# Designing a minibinder for a YbaK/EbsC family protein

The target is a YbaK/EbsC family protein from Alkalimarinus.

Target sequence: MAVAATVFDYLQHENILYDVVMHSPTESAAESARESVLPLVDVIKSVILRDGQNRLMAIIPADKCVDIRQINHVMGAHYHLDAESDIDRLFDDCVDGAVPGLGQAYNIPVIWDDALGYEEDVYFEAGDHRELIHLRHDQFLKIMQRWPHGAICRPRTTVQD

Starting binder: DFFARLRREAEELAADLRARLGPDYRVNITLRQDSRGDWFIDLDVARKDNPRVLRIPVGRVER

Co-folded model of the target and the binder:
């Protein structure tokens, strides 16, 4: 398996410096963080939202849940969780459930949580459940700082997706 | 081609190290890029009951 071609091409084209952290196969970003011995606050979870024909990627810490009501308030929109099958089609170079935290590479607008802007290191799924992309603070901001951000997450509950 | 070779080499090195260390250890790989754009393989080793990680830099990989 490999980093999704779309992600690789975007990072190379934009001259982003990054590392690839390889780990044993997992089923989630939180599990990938544990296998890599990484703080969960540094690992991104990507949540795809939909409002009609418009999509938005919410980028939040892996140990949090997306606050969709807050996103809708801030954006003036009516987003809801997108269907898994539609997500799989949009990210056709990724294994199911391994959506990279880089909506820009897939022409999907992003909104990101302010907590990630304070981290020296940020990690996100590379598309294969075996690899994380690692960006240092300045490289993360180079990609994300022009995109909307705010307090868009809340504490995780055991029954949330 | 280059990244396929890079991954294969890193996985072979990690597999060898895992075999030597045994099942009480976790071996992860970081494919690190420096500010000049050169790629390196690092092996990150930890005991499963201890979060302290020891990094073993293997070296730069030529394109």
């Amino acid at each position: 398996m490999a980093v999704a071609a779309t992600v690789f091409d975007y990072l190379q084209h934009e001259n982003i410096l990054y590392d690839v952290v390889m780990h044993s196969p997992t089923e989630s970003a939180a599990e990938s963080a544990r296998e890599s011995v990484l703080p969960l606050v540094d690992v991104i979870k990507s949540v795809i939202l939909r409002d009609g024909q418009n999509r938005l990627m919410a980028i939040i810490p892996a140990d949090k849940c997306v606050d969709i009501r807050q996103i809708n308030h801030v954006m003036g929109a009516h987003y809801h969780l997108d269907a898994e099958s539609d997500i799989d089609r949009l990210f056709d170079d990724c294994v199911d459930g391994a959506v990279p935290g880089l909506g820009q590479a897939y022409n999907i607008p992003v909104i990101w949580d302010d907590a990630l802007g304070y981290e020296e290191d940020v990690y996100f799924e590379a598309g294969d459940h075996r690899e994380l992309i690692h960006l240092r603070h300045d490289q993360f901001l180079k990609i994300m700082q022009r995109w909307p951000h705010g307090a868009i997450c809340r504490p995780r509950t055991t029954v949330q997706d | 081609d280059f990244f396929a070779r890079l991954r294969r080499e890193a996985e072979e090195l990690a597999a060898d190290l895992r075999a030597r260390l045994g099942p009480d250890y976790r071996v992860n790989i970081t494919l690190r890029q420096d500010s000049r754009g050169d790629w390196f393989i690092d092996l990150d080793v930890a005991r499963k009951d201890n979060p302290r990680v020891l990094r073993i830099p293997v070296g730069r990989v030529e394109r």

All structures and changes in binding described here are computed predictions, not laboratory measurements.

## The binder's strands and helix

Mutant 1 has arginine in place of Gln33, in the binder's first strand, and threonine in place of Trp39, in its second. Neither original residue has known contacts, because the starting binder cannot be placed reliably on the target. Compared with that design, the mutant is predicted to bind more weakly. Its placement is just as uncertain, so no contacts explain the loss, and both replacements are dropped.

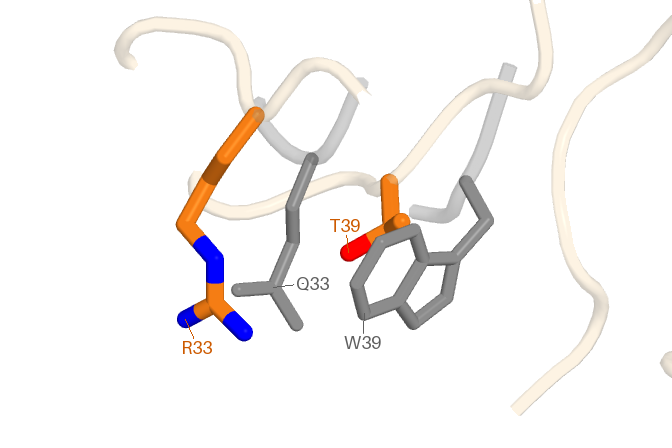
Binder replacements Gln33 to arginine and Trp39 to threonine, with the old binder overlaid on the new pose, old side chains gray, new ones orange and no target residue (blue in close-ups) near enough to draw. Throughout, dashed lines are the polar contacts of just the one model drawn; the text follows the consensus of the predictions, so the two can differ.

Mutant 2 returns to the starting binder, with isoleucine in place of Thr30 in the first strand and serine in place of Asn50 in a loop. The pair is predicted to enhance affinity and is kept. The binder now adopts a defined position, with Ile30 against the target's Asp19 and Val21, while Ser50 makes no consistent contact. Isoleucine suits a strand and offers valine a nonpolar partner, a plausible explanation, although the two replacements are not separated.

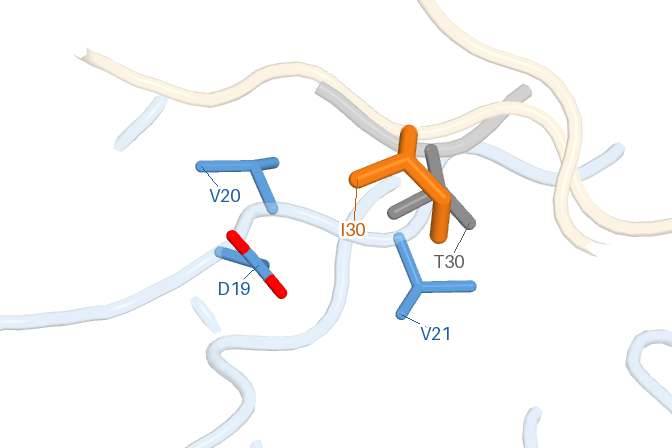
Isoleucine in place of the binder's Thr30, with target residues Asp19, Val20 and Val21.

Mutant 3 has methionine in place of Phe3, a helix residue that grazes the target's Met22. The modelled interface binds better, making this the best design so far. Met3 has no lasting contact of its own, but the binder shifts. Its Arg7 gains contact with the target's Val3 and a salt bridge to Glu131, and its Glu11 meets Met22. In exchange, the binder's Arg26 loses the target's Val37, and Asn28 loses Val21 and a hydrogen bond to the Ser36 backbone. Removing the rigid ring may let the helix settle more favorably.

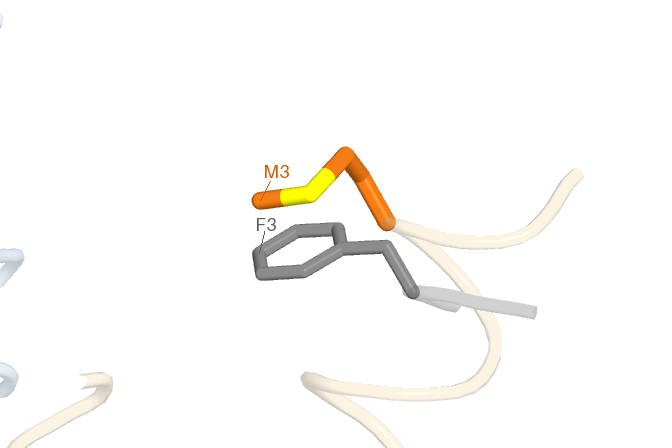
Methionine in place of the binder's Phe3, with the old binder overlaid on the new pose and no target residue near enough to draw.

## Around the target's Asp19 and Glu131

Mutant 4 has histidine in place of Arg32, which lies in the first strand against the target's Asp19. Relative to the best design so far, it is expected to bind much more weakly, and it is discarded. The binder no longer has a dependable position. Histidine is shorter and mostly uncharged, so it probably complements the aspartate less well than arginine does.

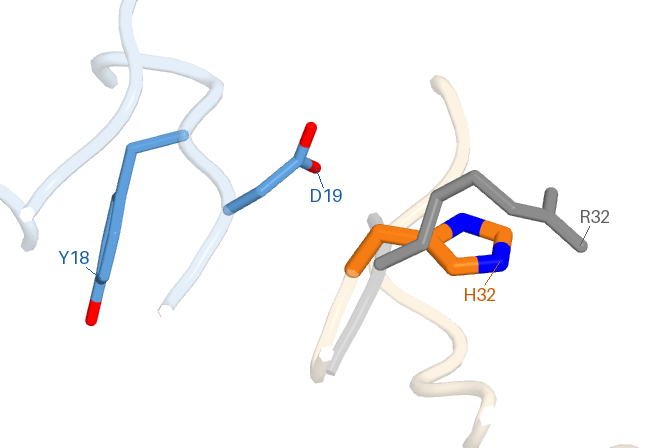
Histidine in place of the binder's Arg32, with target residues Tyr18 and Asp19.

Mutant 5 combines histidine in place of Arg32 with tyrosine in place of Asp42, a second-strand residue with no regular target contact. Predicted affinity falls sharply, and the pair is set aside. The complex is again poorly defined. Since histidine alone causes a large loss, we learn only that tyrosine does not rescue it.

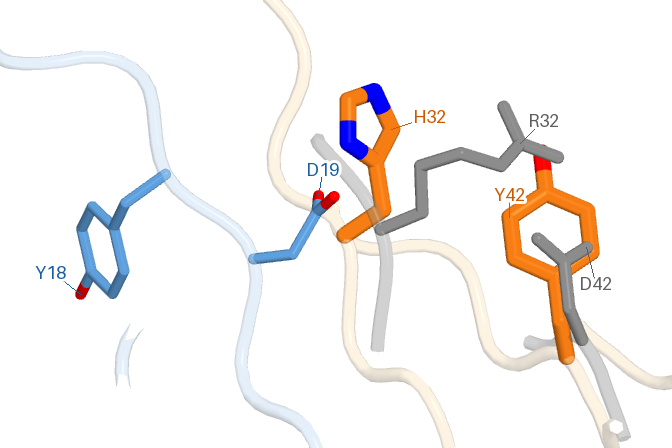
Histidine in place of the binder's Arg32 and tyrosine in place of Asp42, with target residues Tyr18 and Asp19.

Mutant 6 has phenylalanine in place of Arg7 and leucine in place of Pro51. From the helix, Arg7 touches the target's Val3 and Met22 and pairs with Glu131, while Pro51, in the loop, brushes Val37. The computed interface binds far worse, so neither replacement stays. No reliable arrangement emerges. Phenylalanine cannot form the salt bridge, which is one possible cause, but the altered loop may also contribute.

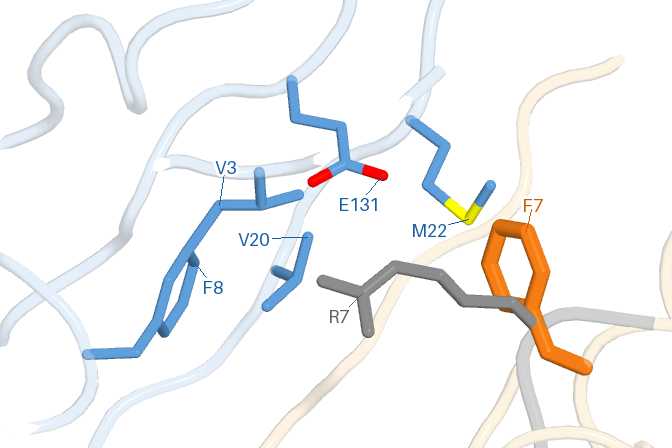
Phenylalanine in place of the binder's Arg7, overlaid on the earlier pose, with target residues Val3, Phe8, Val20, Met22 and Glu131.

## Along the first strand

Mutant 7 has isoleucine in place of Arg26 and asparagine in place of Pro51. Arg26, in the first strand, rests on the target's Glu35, forming a salt bridge and a hydrogen bond to its backbone; Pro51 lightly touches Val37. The mutant is predicted to bind more tightly and becomes the best design so far. Ile26 only skims Glu35 and Val37, and Asn51 retains the light contact with Val37. These contacts do not explain the gain, but they suggest that this salt bridge is dispensable.

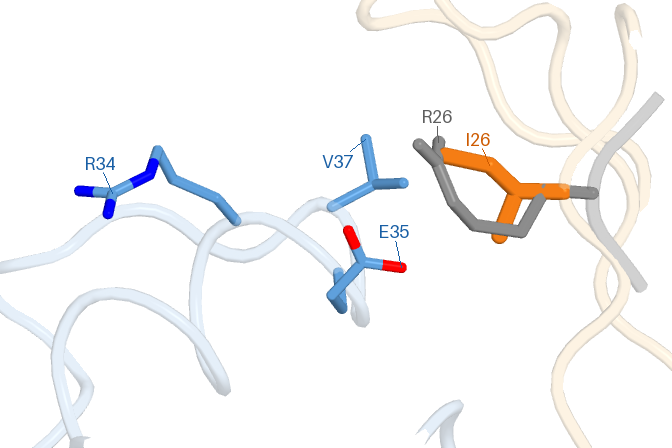
Isoleucine in place of the binder's Arg26, with target residues Arg34, Glu35 and Val37.

Mutant 8 puts histidine in place of Arg32 in this updated design, where the arginine still lies against the target's Asp19. The replacement greatly reduces predicted affinity and is rejected. His32 does reach Asp19, but the neighboring binder residue, Gln33, loses both its contact with the target's Leu17 and its backbone hydrogen bond to Asp19. Arginine therefore seems to help hold this end of the strand down.

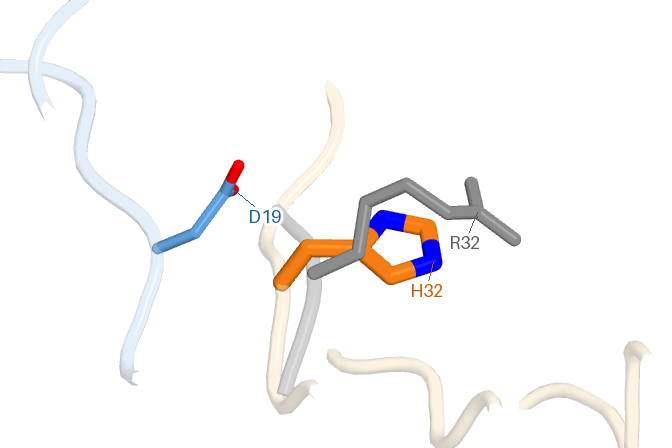
Histidine in place of the binder's Arg32, with the target's Asp19.

## The helix and strands around the target's Met22

Mutant 9 has methionine in place of Arg7, the partner of the target's Glu131, and phenylalanine in place of Leu31. Leu31, in the first strand, touches the target's Val20 and Met22 and bonds backbone to backbone with Val20. The modelled interface binds much worse, and the mutant is dropped. Phe31 preserves the leucine's contacts, and the binder's Ile26 sits more firmly on Val37. However, Met7 keeps only Met22, losing Val3 and Glu131, and the binder's Glu11 leaves Met22. A loosened helix is a likely cause, whether through lost charge, the bulkier ring or both.

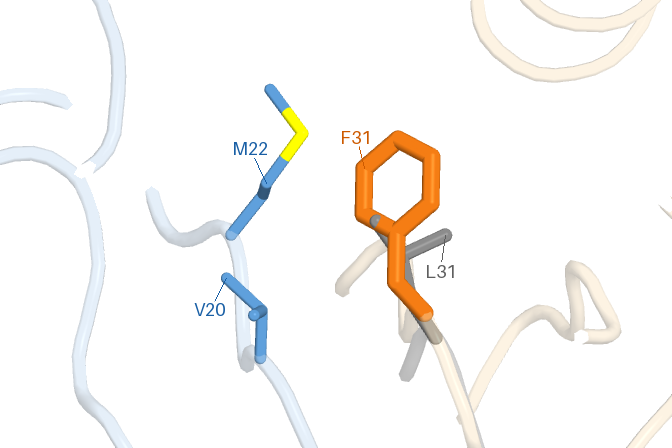
Phenylalanine in place of the binder's Leu31, with target residues Val20 and Met22.

Mutant 10 has alanine in place of Arg7, with its contacts to the target's Val3, Met22 and Glu131, and methionine in place of Ala46, a second-strand residue just touching Val37. Binding is expected to be far weaker than for the best design so far, which stands. The binder's position becomes uncertain. Alanine lacks arginine's reach and charge, though crowding by Met46 cannot be excluded.

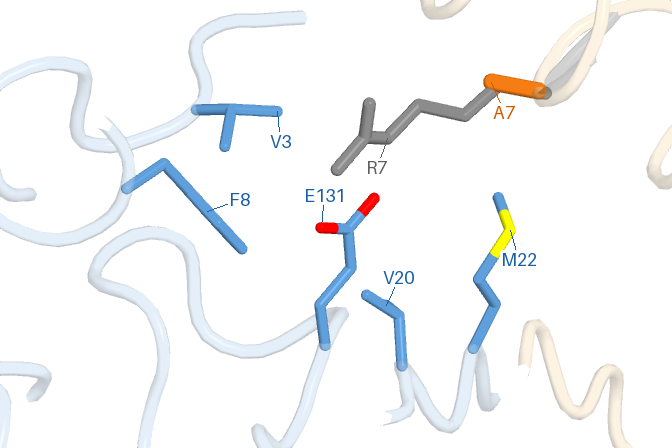
Alanine in place of the binder's Arg7, overlaid on the earlier pose, with target residues Val3, Phe8, Val20, Met22 and Glu131.

Mutant 11 has histidine in place of Arg7 and tyrosine in place of Glu11. These helix residues both touch the target's Met22 and form salt bridges to its Glu131 and Arg130, respectively. The combination lowers predicted affinity and is not kept. His7 makes a hydrogen bond to Glu131, Tyr11 lies against Met22 and Arg130, and the binder's Ala10 now meets Met22. The retained polar link may explain why this loss is milder than in the preceding Arg7 mutants, even with both salt bridges gone.

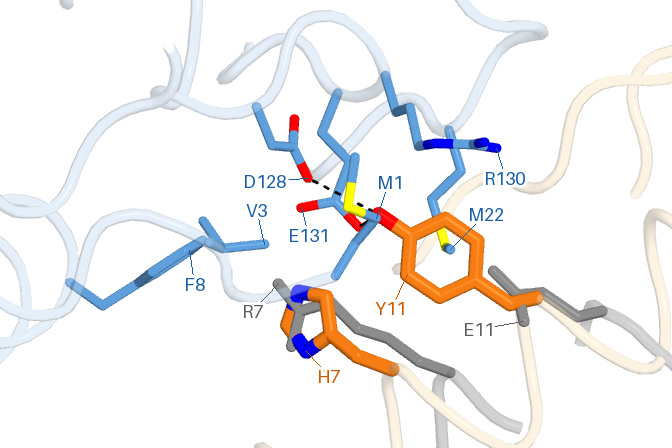
Histidine in place of the binder's Arg7 and tyrosine in place of Glu11, with target residues including Val3, Met22, Arg130 and Glu131.

Mutant 12 has alanine in place of Phe40, a second-strand residue that does not consistently touch the target. The computed interface binds worse, so phenylalanine stays. Ala40 makes no stable contact either, and the binder's Arg7 even gains one with the target's Ala2. The contacts do not account for the loss; perhaps the ring supports the binder's own fold.

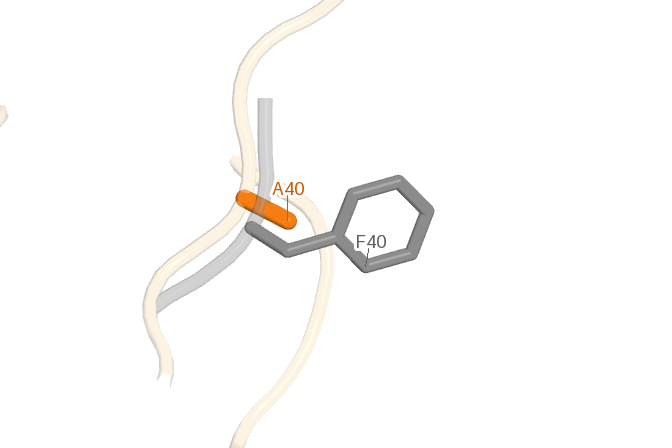
Alanine in place of the binder's Phe40, with no target residue near enough to draw.

Mutant 13 has alanine in place of both Arg7 and Arg32, the residues facing the target's Glu131 and Asp19. It is predicted to bind far more weakly and is discarded. The binder shifts: Ala7 retains only the target's Met22, Ala32 hardly reaches Asp19, and the binder's Gln33 loses Leu17. This fits a need for long, positive side chains at both sites, without showing which matters more.

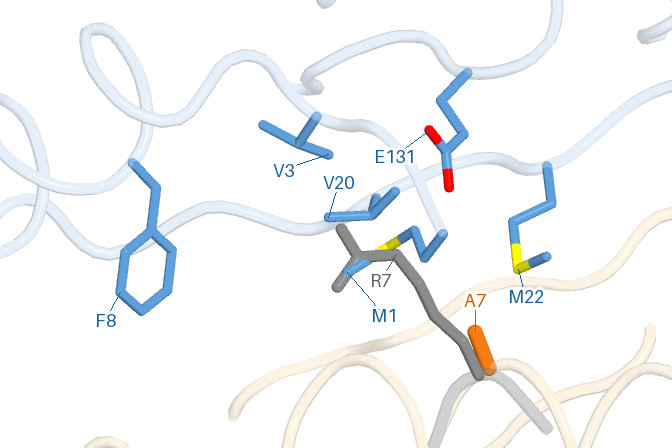
Alanine in place of the binder's Arg7, with target residues including Val3, Met22 and Glu131.

## The strand edge, loop and helix

Mutant 14 has methionine in place of Ile30, which contacts the target's Val21, and aspartate in place of Gln33, which touches Leu17 and bonds through its backbone to Asp19. Together they markedly reduce predicted affinity, and neither is retained. The complex can no longer be modelled with confidence. Aspartate may be repelled by Asp19, and flexible methionine may brace the strand less well than branched isoleucine.

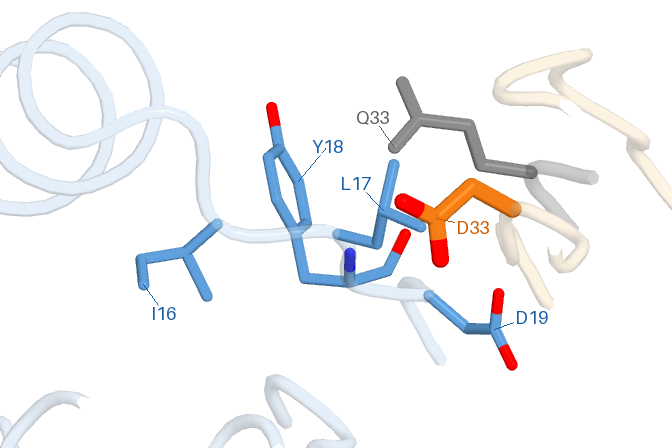
Aspartate in place of the binder's Gln33, overlaid on the earlier pose, with target residues Ile16, Leu17, Tyr18 and Asp19.

Mutant 15 has alanine in place of Arg20, a helix residue without a persistent target contact, and restores asparagine in place of Ser50, which now grazes the target's Val37. The modelled interface binds worse, and the best design so far is unchanged. Neither new residue engages the target consistently. So small a change in contacts leaves the cause unclear.

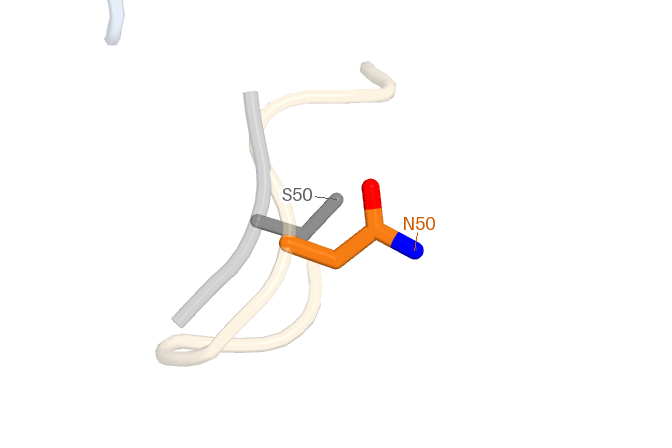
Asparagine in place of the binder's Ser50, with no target residue near enough to draw.

Mutant 16 has glycine in place of Ala10 in the helix and glutamate in place of Arg52 in the loop. Neither original residue keeps up a contact with the target. Against the best design so far, the mutant is predicted to bind more tightly, and both replacements are kept. The new residues also lack consistent contacts, so any benefit is presumably indirect, through the binder's shape or charge.

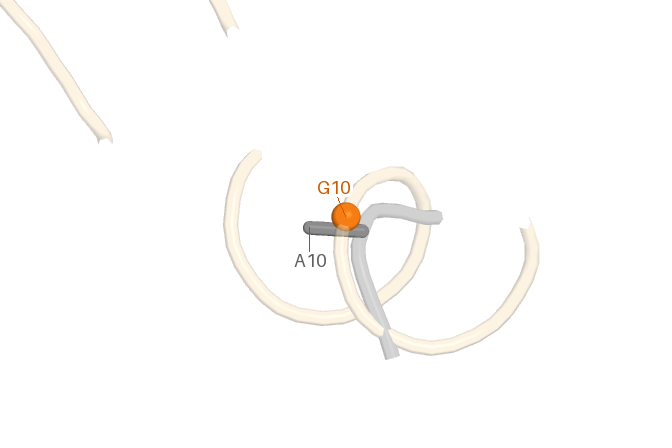
Glycine in place of the binder's Ala10, with no target residue near enough to draw.

## What the target wants from a binder

Mutant 16 is the best design overall, with a confidently modelled interface and far better predicted binding than the start. It carries Met3, Gly10, Ile26, Ile30, Ser50, Asn51 and Glu52.

Final binder: DFMARLRREGEELAADLRARLGPDYIVNIILRQDSRGDWFIDLDVARKDSNEVLRIPVGRVER

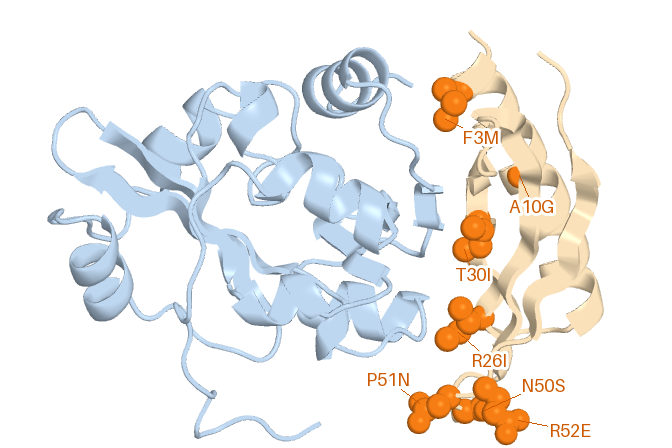
The final complex, with the target pale blue, the binder pale orange and side chains that differ from the start as orange spheres.

The predictions favor a binder that pairs a strand with the target's strand from Asp19 to Met22. The binder's Ile29 and Leu31 bond backbone to backbone with Met22 and Val20, respectively, and together with Ile30 they give nonpolar cover to Val20, Val21 and Met22.

Polar binder residues secure the ends. Asn28 touches the target's His23 and bonds to the Glu35 backbone. Arg32 lies against Asp19, while Gln33 touches Leu17 and forms hydrogen bonds with Tyr18 and Asp19. The binder's Trp39 and Val53 add contacts with the target's Tyr18 and Val37.

From the helix, the binder's Arg7 and Glu11 both rest on the target's Met22, and Arg7 pairs with Glu131. Long, positive side chains are favored at binder positions 7 and 32. The evidence is firmer for 32, since Arg7 is only ever changed alongside another residue. Methionine is preferred to phenylalanine at position 3.

The predictions argue against histidine at binder position 32, against trimming Phe40 to alanine and, less certainly, against an acidic residue at 33 or an uncharged one at 7.